Designing a minibinder against a DUF5634 family protein

The target is a DUF5634 family protein from Bacillales.

Target sequence: MEFQSREEVIRDLQKQMPSIMDEFDVEEIGVYEEEGEGNHYYMGYTVRKNGHVYMINTPYVKNDKKELTQAEETWTIQEEEGESKGYRSLNEVFQKINEKTLH

Starting binder sequence: SEPERIFEDFERESKGVKDRKEYQKIAKKAVEEYNKEVRKPENSAEALALMREMLENLLRPRGFRIVFLPSGIAAVFPAR

Folding the sequences together gives this model.
Amino acid sequence: MEFQSREEVIRDLQKQMPSIMDEFDVEEIGVYEEEGEGNHYYMGYTVRKNGHVYMINTPYVKNDKKELTQAEETWTIQEEEGESKGYRSLNEVFQKINEKTLH
Amino acid sequence: SEPERIFEDFERESKGVKDRKEYQKIAKKAVEEYNKEVRKPENSAEALALMREMLENLLRPRGFRIVFLPSGIAAVFPAR
């Protein structure tokens, strides 16, 4: 289990943004982060797609130096009305989001 | 002022509201009104920042957060 600084995780997320916007036809994107209870931390993206806002994130845990490691390799989609969990990749996340906008 | 009215209207409409979905809907209205004020050149940056901070401080104890995108406040979501 390898720990990274918060800044390293943010830099890695930012590095992927152009690819995410292009591949998934995202209108607007930003980095998402939120401190949870205890040593839990959540990081990922806020996106606007087809006029709707989604937060897509994965859980991290902090060590005593406040460094982060991924707690799970699955993504959560949060939206205004609720959340759904268990997506194994960004491809699965955006497949689900596309299903919502097509229906 | 118009920004101050948004805060007062939100407090009045949300007073006593217990249902989380109803509260979220009222908060979304307040954010939509705030975003309209952001576009008006007569509003100072300082006034808008204060209003955003006041809205966020009201939402946090109720378990909601303001969602940001580069273009501004995008939504009101449940907090973790």

Everything said here about structures, outcomes and binding comes from computational prediction rather than measurement.

1. Q: How do the binder substitutions R65H in strand 1, S71H in a loop and V76H in strand 2 compare with the starting baseline? A: The candidate ranks worse and is dropped. Binder R65 had a salt bridge to target E34 and a hydrogen bond to target Q78, while S71 hydrogen-bonded to target E28 and R48, and V76 only grazed target E80. Histidines may be unable to reproduce those bonds, but the candidate cannot be placed reliably.

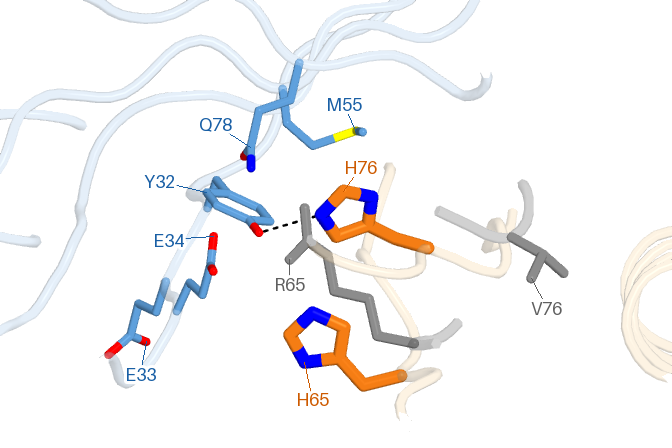
R65H and V76H near target Y32, E33, E34, M55 and Q78, with old side chains gray, new ones orange and target residues blue. Dashes in these pictures mark polar contacts in a single prediction; the text follows the consensus of the predictions, so the two can differ.

2. Q: What happens with I26V in helix 2 and L55S in helix 3? A: The pair ranks better and becomes the baseline. Neither binder position holds a lasting target contact, before or after. Elsewhere, binder R80 gains bonds to target Y32 and E34, and some packing shifts. Any benefit is presumably indirect.

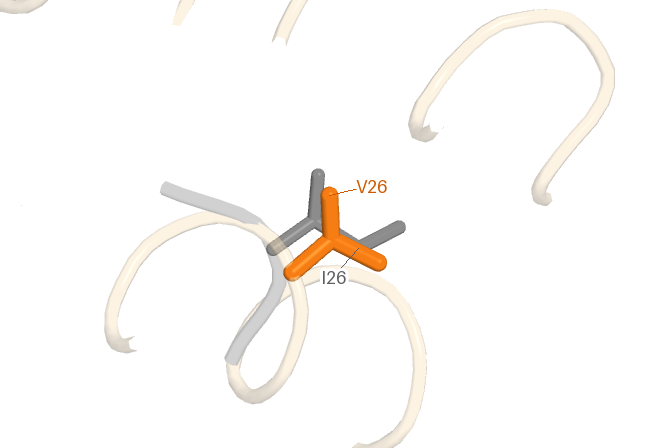
I26V, with no target residue near enough to draw.

3. Q: How do S71D in the loop and A75S in strand 2 fare? A: They rank far worse, leaving the baseline unchanged. Binder S71 had hydrogen-bonded to target E28, and A75 rested against target V53. No dependable complex emerges, but aspartate plausibly repels E28, and serine may suit the nonpolar V53 poorly.

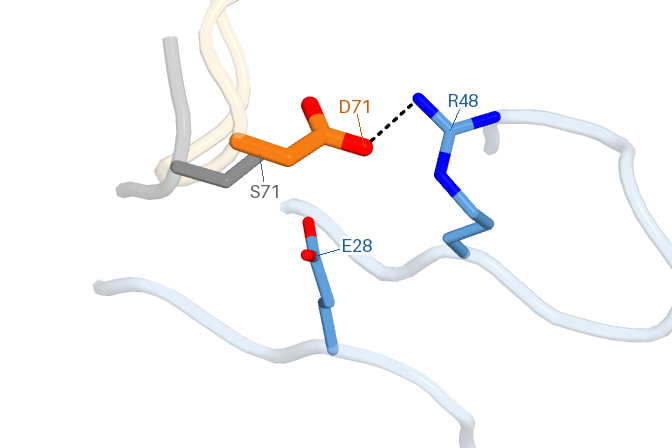
S71D beside target E28 and R48.

4. Q: What about E11I and S44A in the helices, I73E in strand 2 and A79L in the tail? A: This candidate ranks better, and all four substitutions carry forward. Unlike the isoleucine it replaces, binder E73 engages the target, forming a salt bridge with R48 despite lying near the like-charged E28. The other three make no regular contact, so the bridge is a reasonable explanation, though it is not tested alone.

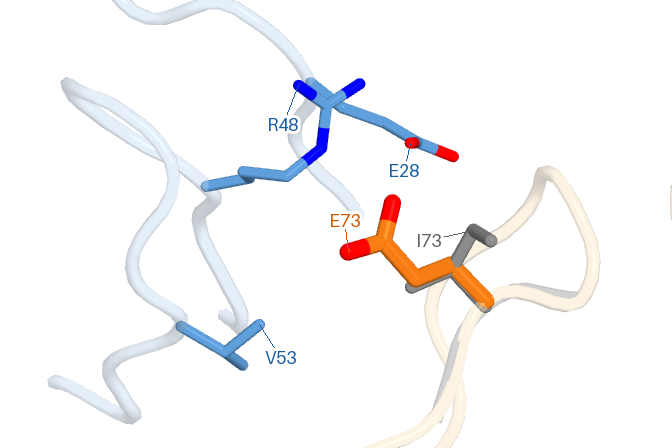
I73E with target E28, R48 and V53.

5. Q: Where do R60S in helix 3 and V67L, S71H and E73Q in the strand hairpin land? A: They rank far worse and are discarded. Binder R60 had brushed target E34, and V67 lay against target M55. Losing the S71 side-chain bond to target E28 and the E73 bridge to target R48 could be costly, although the new arrangement is too uncertain to confirm this.

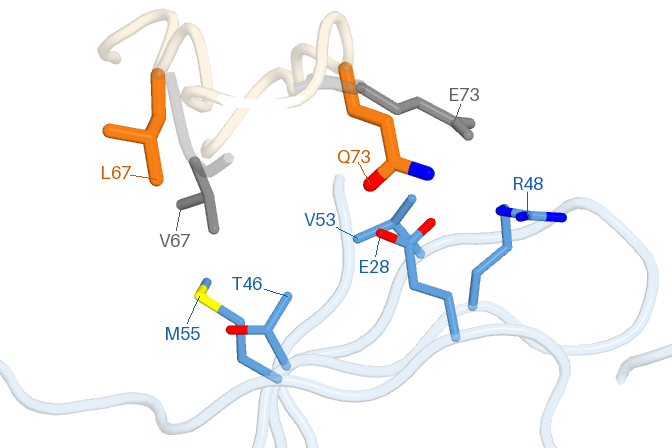
E73Q and V67L laid onto the earlier design's pose, with target E28, T46, R48, V53 and M55.

6. Q: What follows from K25E in helix 2 with I66V and V67K in strand 1? A: The result ranks better and is the new baseline. Binder V67 had touched only target M55. K67 keeps that contact, reaches target Y32 and forms a salt bridge with target E34. Lysine's long hydrocarbon stem and charged tip seem suited to this mixed patch. Binder positions 25 and 66 stay out of the interface, but may still contribute.

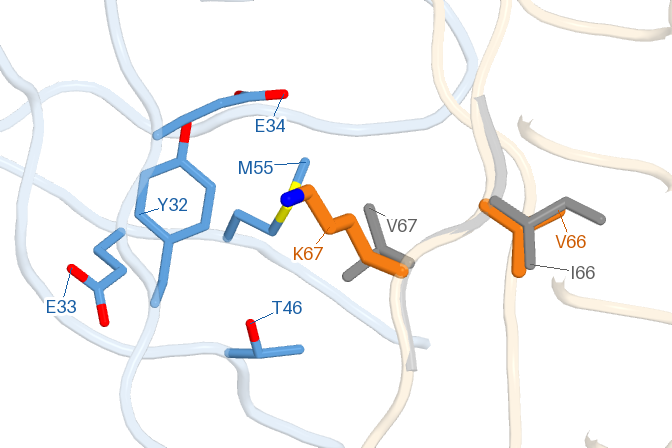
V67K and I66V near target Y32, E33, E34, T46 and M55.

7. Q: How does the binder respond to V26I, K36E and S55L in the helices plus K67V in strand 1? A: It ranks far worse, so the baseline stands. Binder V67 sits against target T46 and M55, giving up lysine's contact with Y32 and bridge to E34. That loss is a likely cause, though the helical substitutions, all outside the interface, could act indirectly.

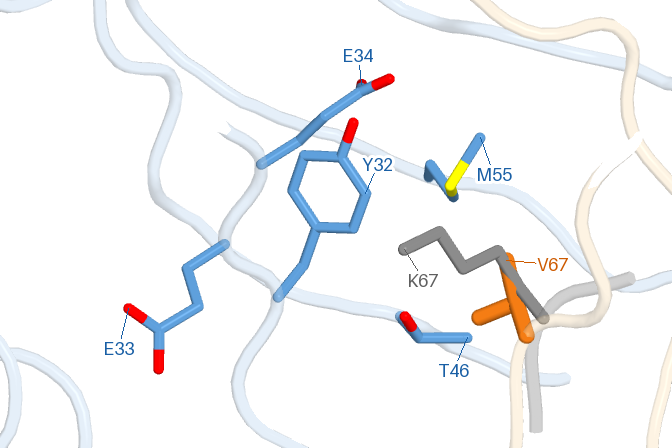
K67V with target Y32, E33, E34, T46 and M55.

8. Q: And if S55L and K67V come with I11E in helix 1 and Y34M in helix 2? A: This set also ranks far worse and is dropped. Binder position 67 again trades target Y32 and E34 for T46, while the other sites make no consistent contact. Because this candidate and the previous one share both S55L and K67V, their effects cannot be separated.

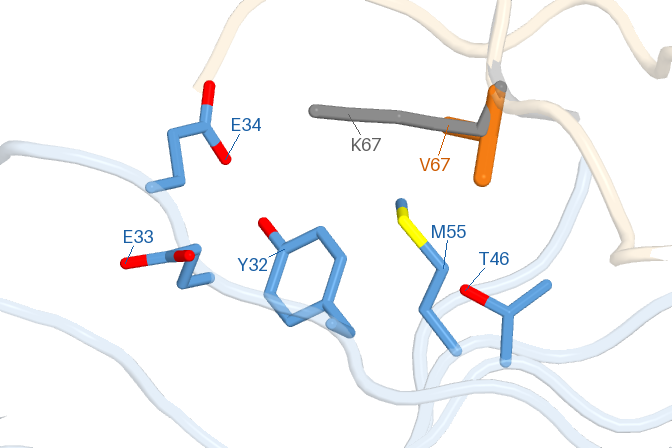
K67V among target Y32, E33, E34, T46 and M55.

9. Q: What do Q24L in helix 2, M54L in helix 3 and F77K in strand 2 do? A: Together they rank far worse, and none is kept. Binder L24 touches target E81 in place of glutamine's hydrogen bond to the E80 backbone, while binder position 54 stays clear. Binder F77 had covered target V53, M55, Q78 and E79. K77 keeps M55 but turns to Y32 and bridges to E34, as binder K67 loses its own bridge there. The lysines may compete for one partner.

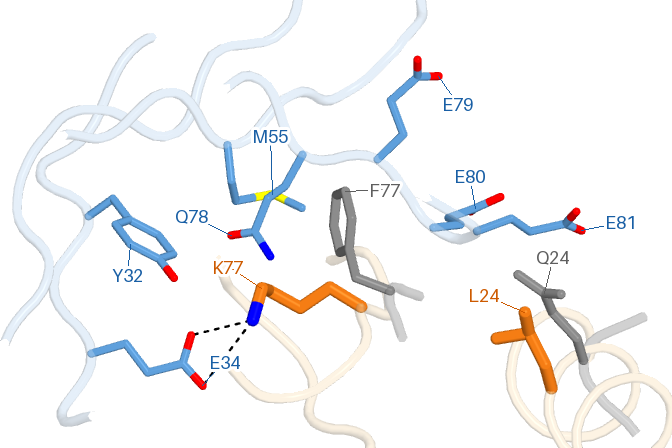
F77K and Q24L with target Y32, E34, M55 and Q78 through E81.

10. Q: How do K21R in helix 2 and K67T, F68Q and F77H in the strands compare? A: They rank far worse than the baseline, which stays. Binder R21 lacks lysine's bridge to target E81, and Q68 loses a faint contact with target T46. Binder T67 hydrogen-bonds to T46 but leaves target Y32 and E34, while H77 lets go of target V53 and Q78. Lost charge pairing and thinner packing may both matter.

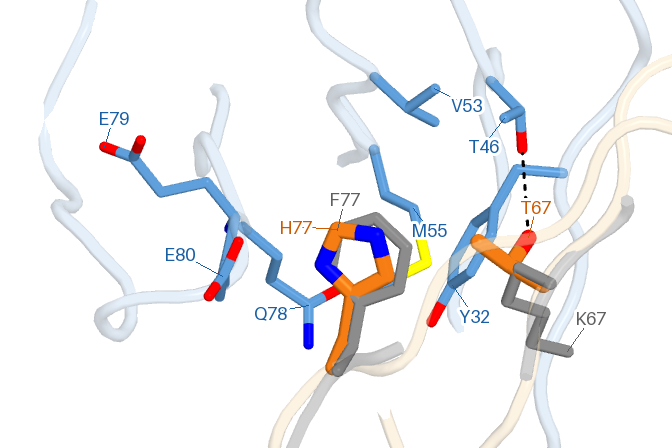
F77H and K67T near target Y32, T46, V53, M55 and Q78 through E80.

11. Q: What is the effect of Q24L with R65K in strand 1 and P78A in strand 2? A: The candidate ranks far worse and is set aside. Binder K65 still bridges to target E34 but lacks arginine's hydrogen bond to target Q78, and K67 loses its bridge. Binder A78 gains a backbone hydrogen bond with target E80, while L24 forfeits glutamine's. Keeping the charge at position 65 apparently does not guarantee the surrounding network.

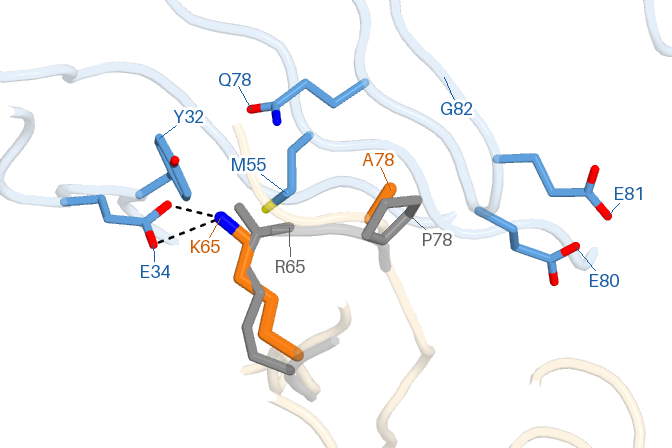
R65K and P78A with target Y32, E34, M55, Q78 and E80 through G82.

12. Q: How do R65A, A75L and P78V in the strands fare with P70K in the loop? A: Ranking far worse, they are not adopted. Binder P70 had nestled against target E28, I29 and G30, A75 against V53, and P78 against E80. Alanine cannot supply R65's polar bonds, and replacing prolines may loosen the backbone, but there is no trustworthy placement to check this against.

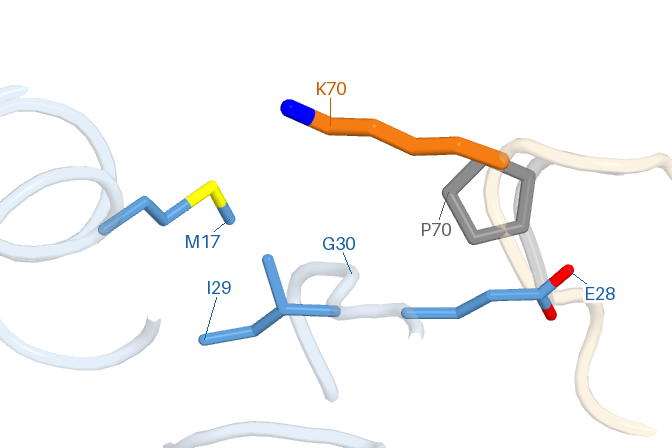
P70K near target M17, E28, I29 and G30.

13. Q: What comes of Q24H in helix 2 with K67M and L69F in strand 1? A: The trio ranks far worse, and the baseline holds. Binder M67 preserves packing with target Y32 and M55 but cannot bridge to E34, and H24 touches target E80 without the backbone hydrogen bond. Binder F69 adds target V53 to leucine's contacts. The extra packing appears not to repay the missing polar bonds.

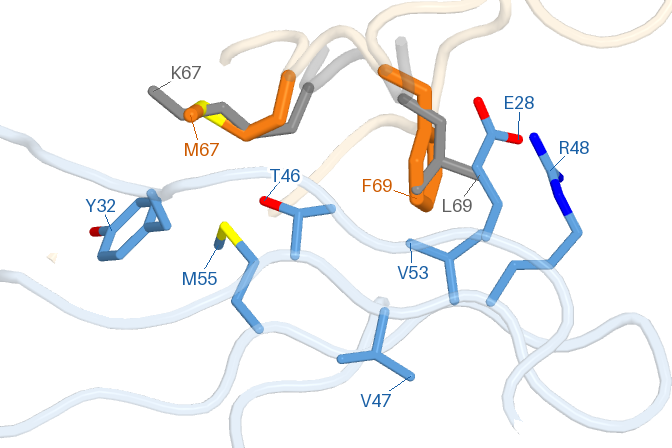
L69F and K67M with target E28, Y32, T46, V47, R48, V53 and M55.

14. Q: What about the strand 2 neighbours F77M and P78N? A: This pair ranks far worse and is left out. Binder M77 retains target M55 and E79 but loses V53 and Q78. Binder N78 only skims target Q78, whereas proline leaned on target E80. The two rings may fit this surface more closely than flexible side chains do.

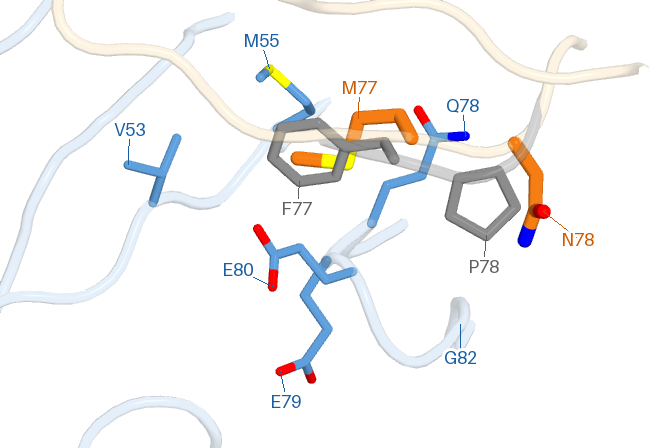
F77M and P78N beside target V53, M55, Q78, E79, E80 and G82.

15. Q: Where do K67R, L69R and F77I in the strands, plus terminal R80Q, place the candidate? A: It ranks far worse and is dropped. Binder L69 had lain against target E28, T46, V47 and R48, where arginine may fit poorly. Glutamine cannot keep binder R80's salt bridge to target E83, and the other substitutions alter two partners of target M55. With no reliable docking geometry, these explanations remain tentative.

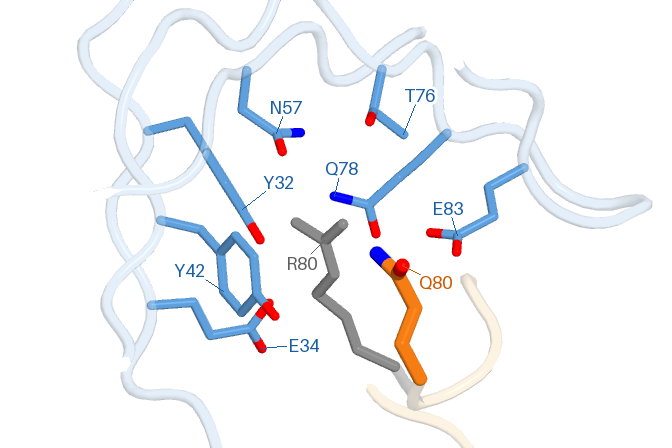
R80Q laid onto the earlier design's pose, with target Y32, E34, Y42, N57, T76, Q78 and E83.

16. Q: How do Q24L and E25K in helix 2 combine with K67V and F77I in the strands? A: They rank worse, so the baseline remains. Binder L24 scarcely reaches target E80, and position 25 stays out of contact. Binder V67 keeps only target M55, while I77 loses target V53 and Q78. These losses probably explain the decline, but not why it is milder than for the other K67V candidates.

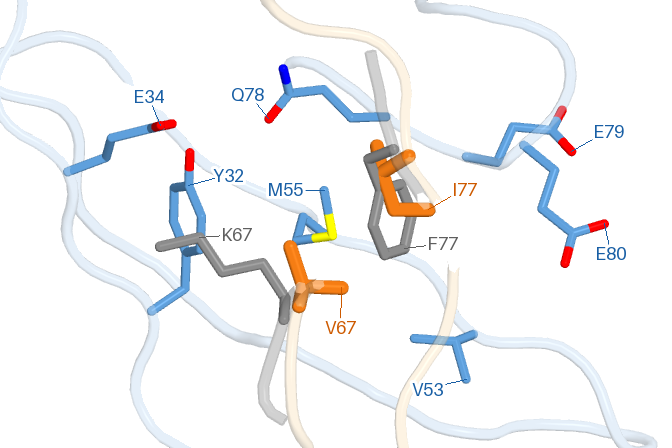
F77I and K67V near target Y32, E34, V53, M55 and Q78 through E80.

The best design overall is candidate 6, which carries E11I, K25E, I26V, S44A, L55S, I66V, V67K, I73E and A79L. It ranks far better than the start, and its interface is predicted with moderate confidence.

Final binder sequence: SEPERIFEDFIRESKGVKDRKEYQEVAKKAVEEYNKEVRKPENAAEALALMREMSENLLRPRGFRVKFLPSGEAAVFPLR

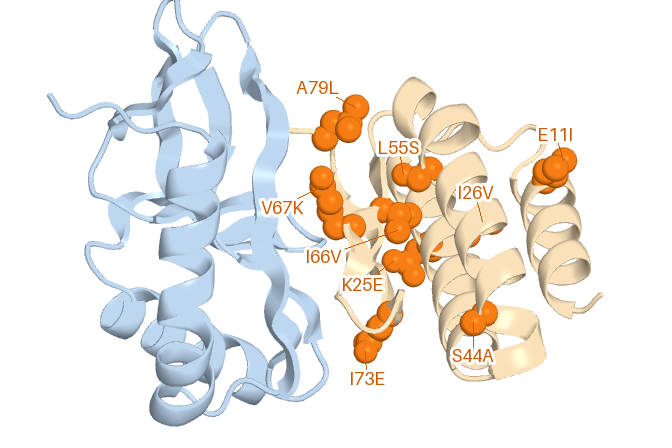
The whole final complex, with the target pale blue, the binder pale orange and side chains that differ from the start as orange spheres.

Against this acidic strand surface, the predictions favor a binder that covers the nonpolar patches and pairs with the charges around them. For packing, they favor an aromatic F77 over target V53 and M55, a small A75 beside V53, an aliphatic L69 along target T46 to R48, and prolines at binder positions 70 and 78.

Among polar contacts, they favor long, positive side chains: binder R65 and K67 at target E34, K21 at E81, K28 at E80 and R80 at E83. Binder E73 complements target R48, while binder S71 and Q24 supply hydrogen bonds to target E28 and the E80 backbone, respectively.

Candidates rank lower when they replace binder K67 or F77, put an acidic or bulkier residue at 71, or trade polar bonds for packing. Since every candidate combines substitutions, these preferences are inferred from groups of changes.